The target is 2DS25.1, a computationally designed protein, and the binder is a nanobody. The binding site is a valine-rich β-strand flanked by helices that present both hydrophobic and charged side chains.

Target sequence: DEEEIQKAIEELLRKGVSEEEAAIIIVQRFNVAVVVVVQDERQAKHISEYIRRYIPEADVILFANIVVIKVETHELRKRVWEAAQKAY

Starting nanobody: EVQLVESGGGLVQPGGSLRLSCAASGRGVTLLQMAWFRQAPGQEREFVAGIDLLLGNTLYADSVRGRFTNSRDNSKNTLYLQMNSLRAEDTAVYYCAATNFWDIDSLGPRPLYLYWGQGTLVTVSS

The predicted pose of the binder on its target:
Amino acid sequence: DEEEIQKAIEELLRKGVSEEEAAIIIVQRFNVAVVVVVQDERQAKHISEYIRRYIPEADVILFANIVVIKVETHELRKRVWEAAQKAY
Amino acid sequence: EVQLVESGGGLVQPGGSLRLSCAASGRGVTLLQMAWFRQAPGQEREFVAGIDLLLGNTLYADSVRGRFTNSRDNSKNTLYLQMNSLRAEDTAVYYCAATNFWDIDSLGPRPLYLYWGQGTLVTVSS
């Protein structure tokens, strides 16, 4: 659930957890499919918008320069990986 | 720009050991997966060992499992390859590779390693 993941990230950051450490916790807790770290927030937003458009089933969370993408099936995981590479 | 610099290569006798290092530097990109590849003269580059910098999982090629160990320092800036029980067939140029993408299924010989070092030569010879 995108909203649940976003809330967890915000709580971790509020408690002073670094963005990198937060990503590790989120990957472990929510069984995240793909993480991409880019140079800046504009690039992260671009990838996020691309994934949402072409794979609306994906939960896409953007914080700072990190894009976290979760999907429910292995087939969607492959599509997300390919789409993120194309958007990069 | 991310730069990867390998070191630690050299000449060693069969059965010996070497430890390779890959120092990552540069700004603007956080690396999430790293790997070692090697290439002997006249052969294609082959996967040796990979490490997931996000979760710490490792994967090894069958030819090196039990002899080579991938590890990293706590700063996550340096990847090591401890090579034990070296054999003549381990002679190759060893390359460090890295990416800022993480995928639960992608640790290994996947082709999307975006950054590559220049290589360090390991020669196993009597």

Residues are numbered sequentially along each chain, not by an antibody scheme. All structures and binding effects described here are computed predictions rather than measurements. Each trial alters the reference, meaning the best design so far.

## Trial 1: Leu32

What happens when L32D puts a charge in CDR1, where leucine rests on the target's Val35 and Val37? The modelled interface deteriorates, and the nanobody cannot be placed reliably. A carboxylate probably pays too much to shed its water against two valines.

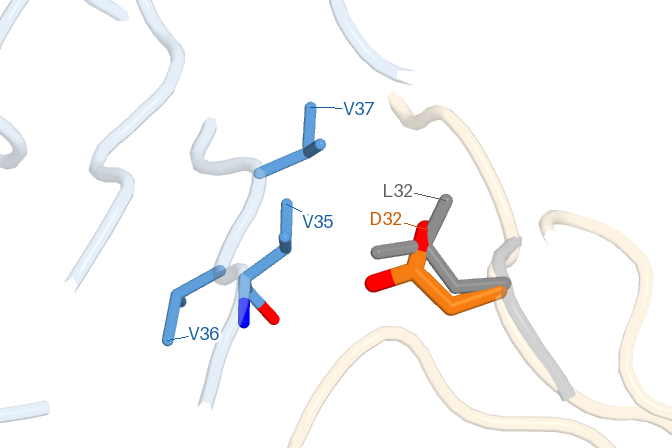
L32D laid onto the earlier pose, with the old side chain gray, the new one orange, and target Val35, Val36 and Val37 blue. Here and below, any dashes link polar atoms that lie close in one sampled model; the discussion ignores those that don't recur across predictions.

## Trial 2: Thr30

Nearby, the binder's Thr30 touches target Val37, so what does the longer, charged side chain of T30R do? It is predicted to improve binding and enters the reference. Arginine keeps the valine contact and reaches target Glu20, forming a salt bridge that likely explains the gain.

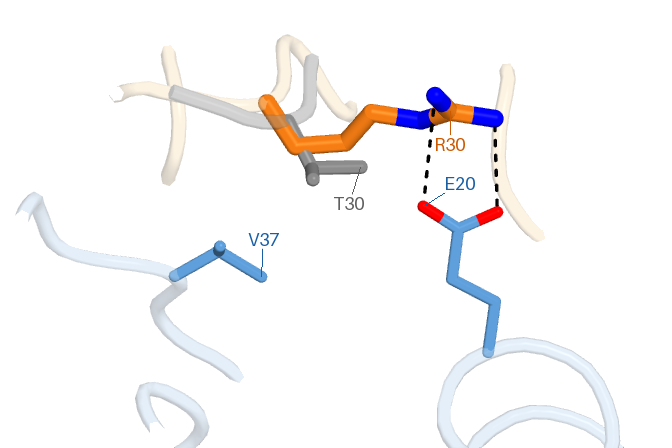
T30R beside target Glu20 and Val37.

## Trial 3: Arg30

How does R30V compare with the arginine that spans target Glu20 and Val37? It is inferior by the score. Valine retains only the Val37 contact, and the binder's Ile104 also loses touch with target Arg77. Like threonine, valine seems too short and neutral to use the glutamate.

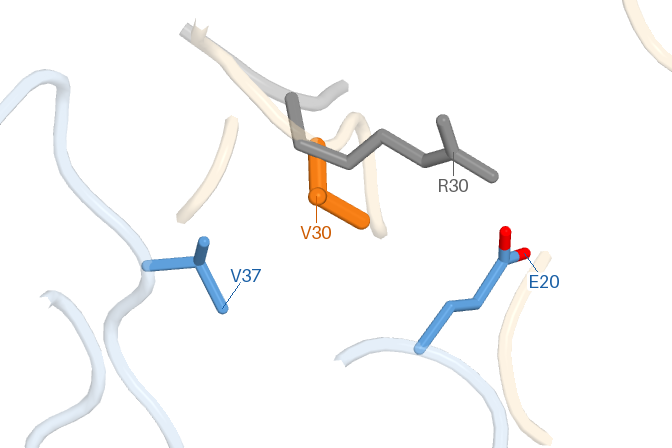
R30V beside target Glu20 and Val37.

## Trial 4: Gly28, Arg30 and Asp105

The binder's Gly28 shares a backbone hydrogen bond with target Gln39, while its Arg30 and Asp105 form salt bridges with target Glu20 and Arg77. What follows from G28N/R30S/D105E? The modelled interface deteriorates sharply, leaving no dependable pose. Losing the arginine plausibly contributes, but the three effects cannot be separated.

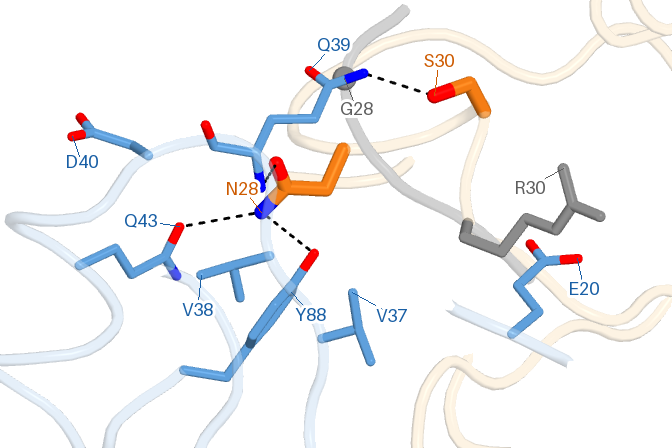
G28N and R30S with target residues including Glu20, Val37 and Gln39.

## Trial 5: Phe101

In CDR3, Phe101 nestles among the target's Val36, Trp81, Ala84, Gln85 and Tyr88. What does F101I, still hydrophobic but smaller, do here? It is predicted to impair binding severely, and the pose becomes uncertain. In this version of the loop, isoleucine may be unable to fill the space between strand and helix.

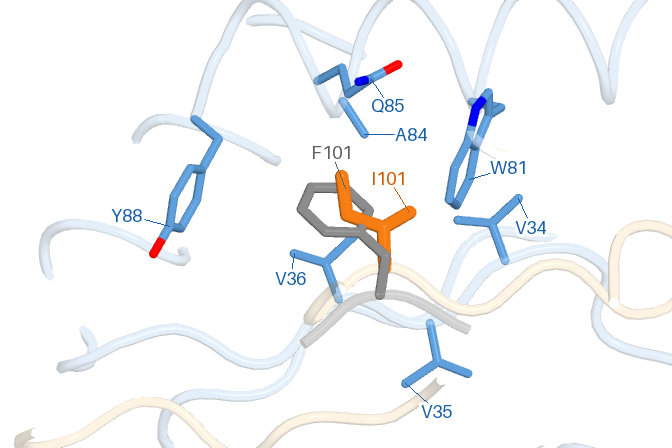
F101I among target residues including Val36, Trp81 and Tyr88.

## Trial 6: Val29, Trp102 and Ile104

The binder's Val29 touches target Gln39. Its Trp102 lies against target Val27 and Val35, its Ile104 against target Asn31, Val32, Ala33 and Arg77, and both make backbone hydrogen bonds to the strand. How does V29S/W102V/I104R fare? It is far inferior by the score, with no trustworthy placement. Removing a large ring and adding a positive charge near target Arg77 are both possible causes.

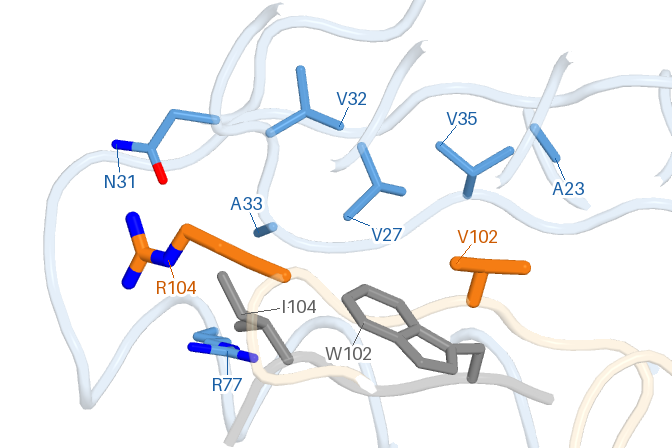
W102V and I104R with target residues including Val27, Ala33, Val35 and Arg77.

## Trial 7: Pro109

Does P109D matter, given that this CDR3 proline has no consistent target contact? The modelled interface improves, and the substitution joins the reference. The aspartate only grazes target Trp81. Elsewhere, the binder's Asp103 gains a salt bridge to target Arg77, and its Pro111 backbone gains a hydrogen bond to target Gln85, although its Leu112 stops packing against that glutamine. The benefit looks indirect, perhaps because removing proline lets the loop settle differently.

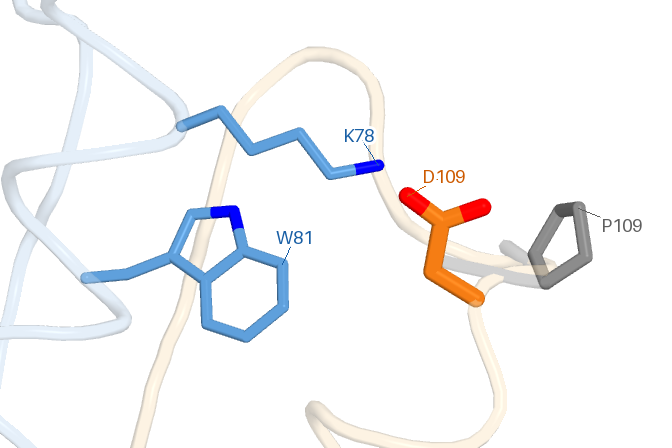
P109D near target Lys78 and Trp81, with the old binder laid onto the new pose.

## Trial 8: Leu54, Leu112 and Leu114

In CDR2, Leu54 covers target Ile24, Val27 and Val35. In CDR3, Leu112 meets target Trp81 and Gln85, and Leu114 meets target Tyr88. What does L54S/L112I/L114R do? It is predicted to impair binding greatly. The new arginine still reaches the tyrosine, but the serine and isoleucine make only glancing contacts, and the binder's Leu55 and Trp102 lose some packing. Uncovering the hydrophobic patch beneath CDR2 is one plausible cost.

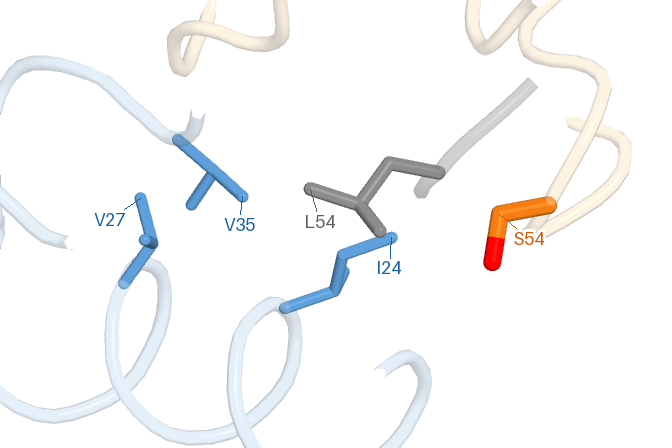
L54S beside target Ile24, Val27 and Val35.

## Trial 9: Leu114

What if L114Q alone replaces the leucine lying on target Tyr88? The design is inferior by the score. Glutamine merely brushes target Gln85 and Tyr88, and the binder's Leu55, Phe101 and Trp102 shed contacts too. The tyrosine ring appears to prefer a nonpolar neighbour.

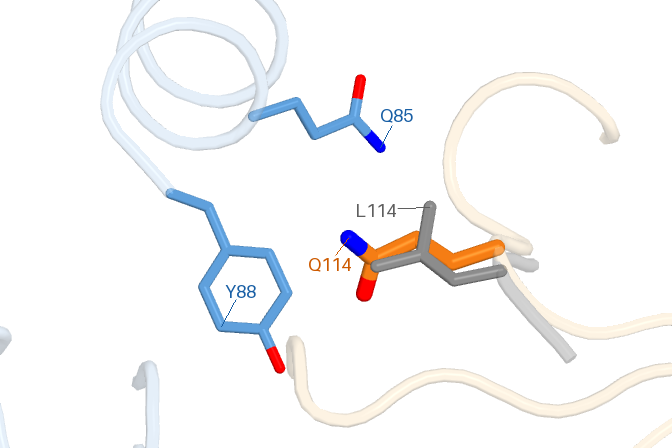
L114Q beside target Gln85 and Tyr88.

## Trial 10: Ser106

Ser106 in CDR3 hydrogen-bonds to target Trp81, so how does the nonpolar S106V behave? The modelled interface deteriorates markedly, even though valine sits against the tryptophan. The hydrogen bond is gone, but the larger problem may be fitting a branched side chain into this part of the loop.

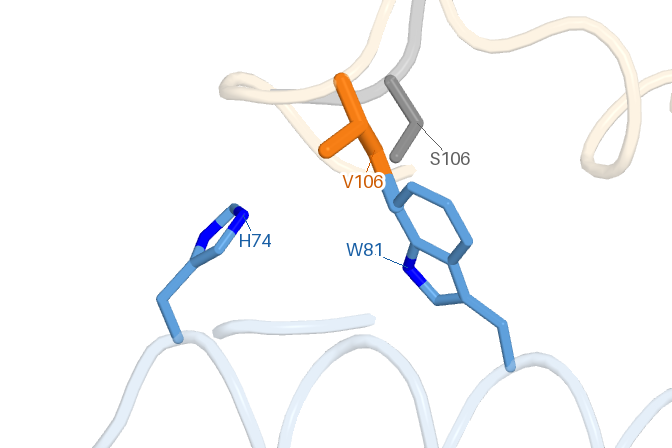
S106V near target His74 and Trp81.

## Trial 11: Arg30 and Leu112

What comes of R30Y/L112P, which replaces the arginine at target Glu20 and Val37 and the leucine at target Trp81 and Gln85? The pair is predicted to impair binding. Tyrosine keeps only the valine contact. Proline touches both of the leucine's partners, but the backbone hydrogen bonds from binder positions 111 and 112 to target Gln85 disappear. Lost polar interactions at either site could be responsible.

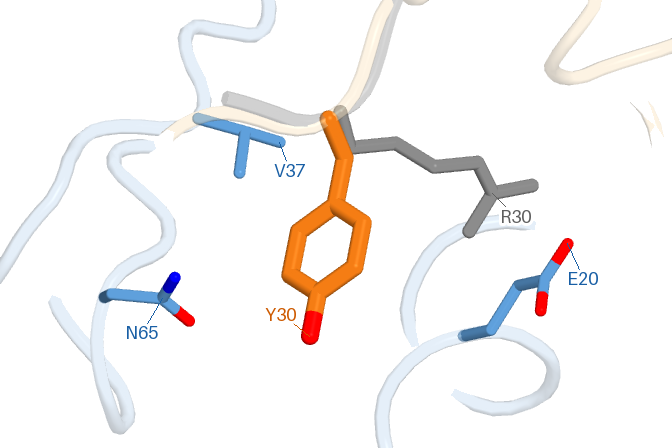
R30Y with target Glu20, Val37 and Asn65.

## Trial 12: Asp105

The binder's Asp105 forms a salt bridge with target Arg77. What happens when D105N keeps the shape but removes the charge? The result is far inferior by the score. Asparagine hardly reaches the arginine, and the binder's Phe101 and Trp102 lose some packing, despite new contacts elsewhere. Such a conservative substitution points to the negative charge as the useful feature.

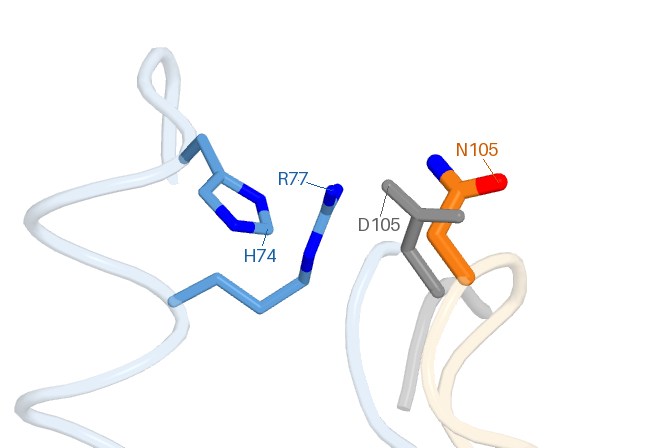
D105N near target His74 and Arg77.

## Trial 13: Asn57, Phe101 and Ile104

The binder's Asn57 has no lasting target contact, its Phe101 touches target Val36, Ala84, Gln85 and Tyr88, and its Ile104 pairs backbones with target Ala33. Where does N57R/F101I/I104V lead? The modelled interface improves, and all three substitutions pass into the reference.

The new arginine makes no regular contact either. Isoleucine retains target Val36 and Gln85, while valine keeps the backbone bond and fits against target Ala33 and Arg77. F101I alone fared very badly in trial 5, so its effect evidently depends on context. Its companions or the earlier P109D may help the loop accommodate it, but no single substitution can be credited.

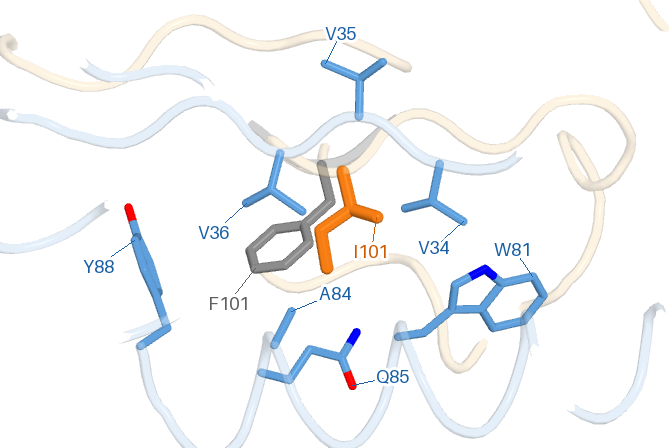
F101I with target residues including Val36, Gln85 and Tyr88.

## Trial 14: Leu32

How does L32M, one hydrophobic side chain for another, suit the spot over target Val35 and Val37? It is predicted to impair binding heavily. Methionine holds no stable contact, and CDR1 appears to shift: its Arg27 reaches target Gln39 while its Arg30 leaves target Val37. Taken with L32D, this suggests that leucine's branched shape matters as well as its greasiness.

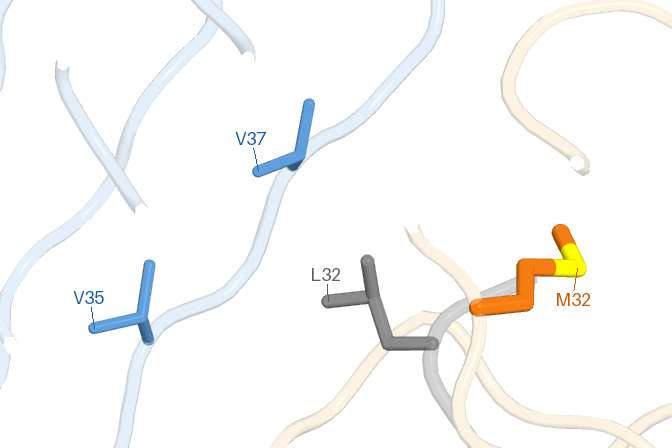
L32M beside target Val35 and Val37.

## Trial 15: Asp105 and Asp109

The binder's Asp105 now only skims target Arg77, and its Asp109 rests on target Trp81. What if D105V/D109W makes both hydrophobic? The modelled interface deteriorates steeply, and no convincing pose emerges. Removing two acids near the target's Arg77 and Lys78 may be costly, as may the tryptophan's bulk.

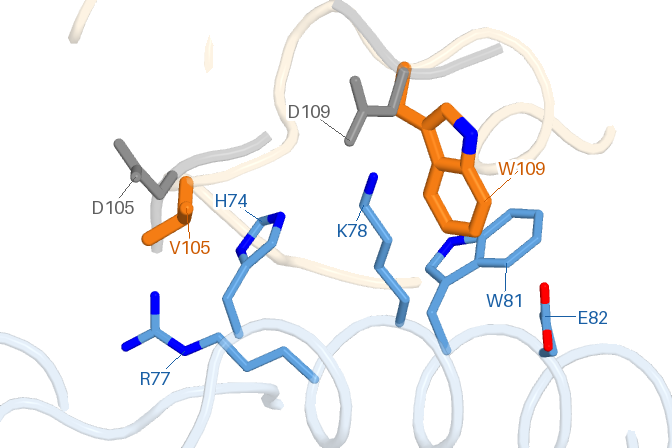
D105V and D109W with target residues including Arg77, Lys78 and Trp81.

## Trial 16: Asp103

The binder's Asp103 makes a salt bridge to target Arg77 and a hydrogen bond to target Trp81. How does the broad ring of D103W compare? It is far inferior by the score. Tryptophan touches target Val34, Arg77, Lys78 and Trp81 but makes neither polar interaction, and the wider contact apparently cannot compensate.

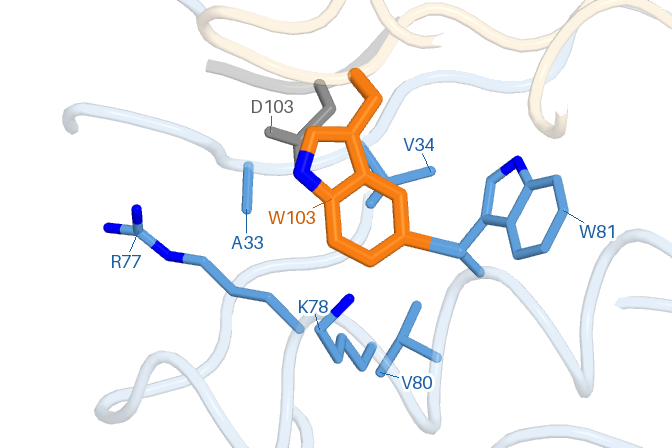
D103W among target residues including Val34, Arg77, Lys78 and Trp81.

## Trial 17: Gln33 and Ser106

The binder's Gln33 lacks a persistent target contact, while its Ser106 now simply leans on target Trp81. What does trimming both with Q33S/S106G do? The pair is predicted to improve binding and becomes the reference. The new serine likewise stays out of the interface, glycine scarcely meets the tryptophan, and the binder's Pro111 now settles against that ring. Glycine may give the loop room that valine denied it, though Q33S could also contribute.

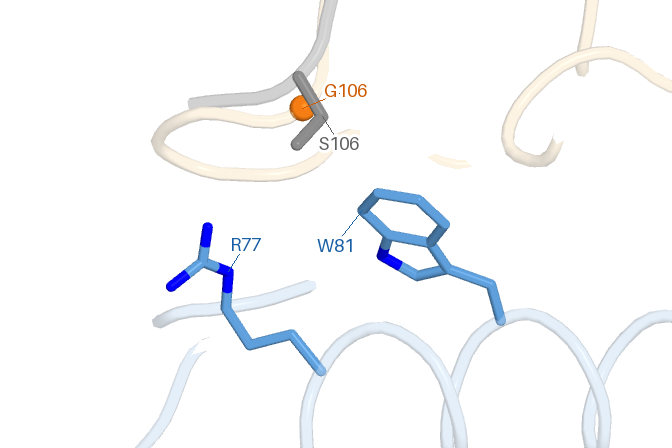
S106G near target Arg77 and Trp81.

## What this target wants

The best design overall carries T30R/Q33S/N57R/F101I/I104V/S106G/P109D. It is far superior to the start by the score, and its interface is predicted with confidence.

Final nanobody: EVQLVESGGGLVQPGGSLRLSCAASGRGVRLLSMAWFRQAPGQEREFVAGIDLLLGRTLYADSVRGRFTNSRDNSKNTLYLQMNSLRAEDTAVYYCAATNIWDVDGLGDRPLYLYWGQGTLVTVSS

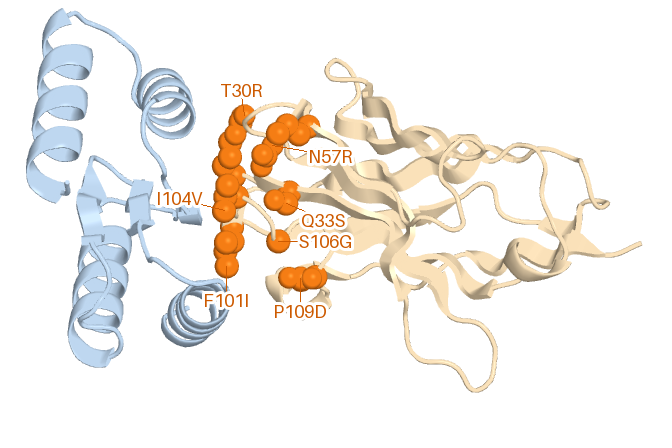
The final complex, with the target pale blue, the binder pale orange, and side chains that differ from the start as orange spheres.

The predictions favor a CDR3 that runs along the target's strand, with binder Asn100, Trp102 and Val104 making backbone hydrogen bonds to target Val37, Val35 and Ala33. Hydrophobic side chains surround this pairing: binder Leu32 and Trp102 on the strand's valines, binder Leu54 and Leu55 on target Ile24, and binder Leu114 on target Tyr88. Binder position 101 takes phenylalanine, or isoleucine in a suitable context.

They also favor complementary charge on the helices. Binder Arg30 pairs with target Glu20, and binder Asp103 with target Arg77. Aspartate is preferred at binder position 105 too, although its direct contact fades in later designs. Beside target Trp81, the favored loop has a small residue at 106 and aspartate in place of proline at 109.

The predictions argue against making the contacting leucines polar, swapping binder Leu32 even for methionine, placing valine at binder position 106, or trading a salt bridge for extra hydrophobic contact.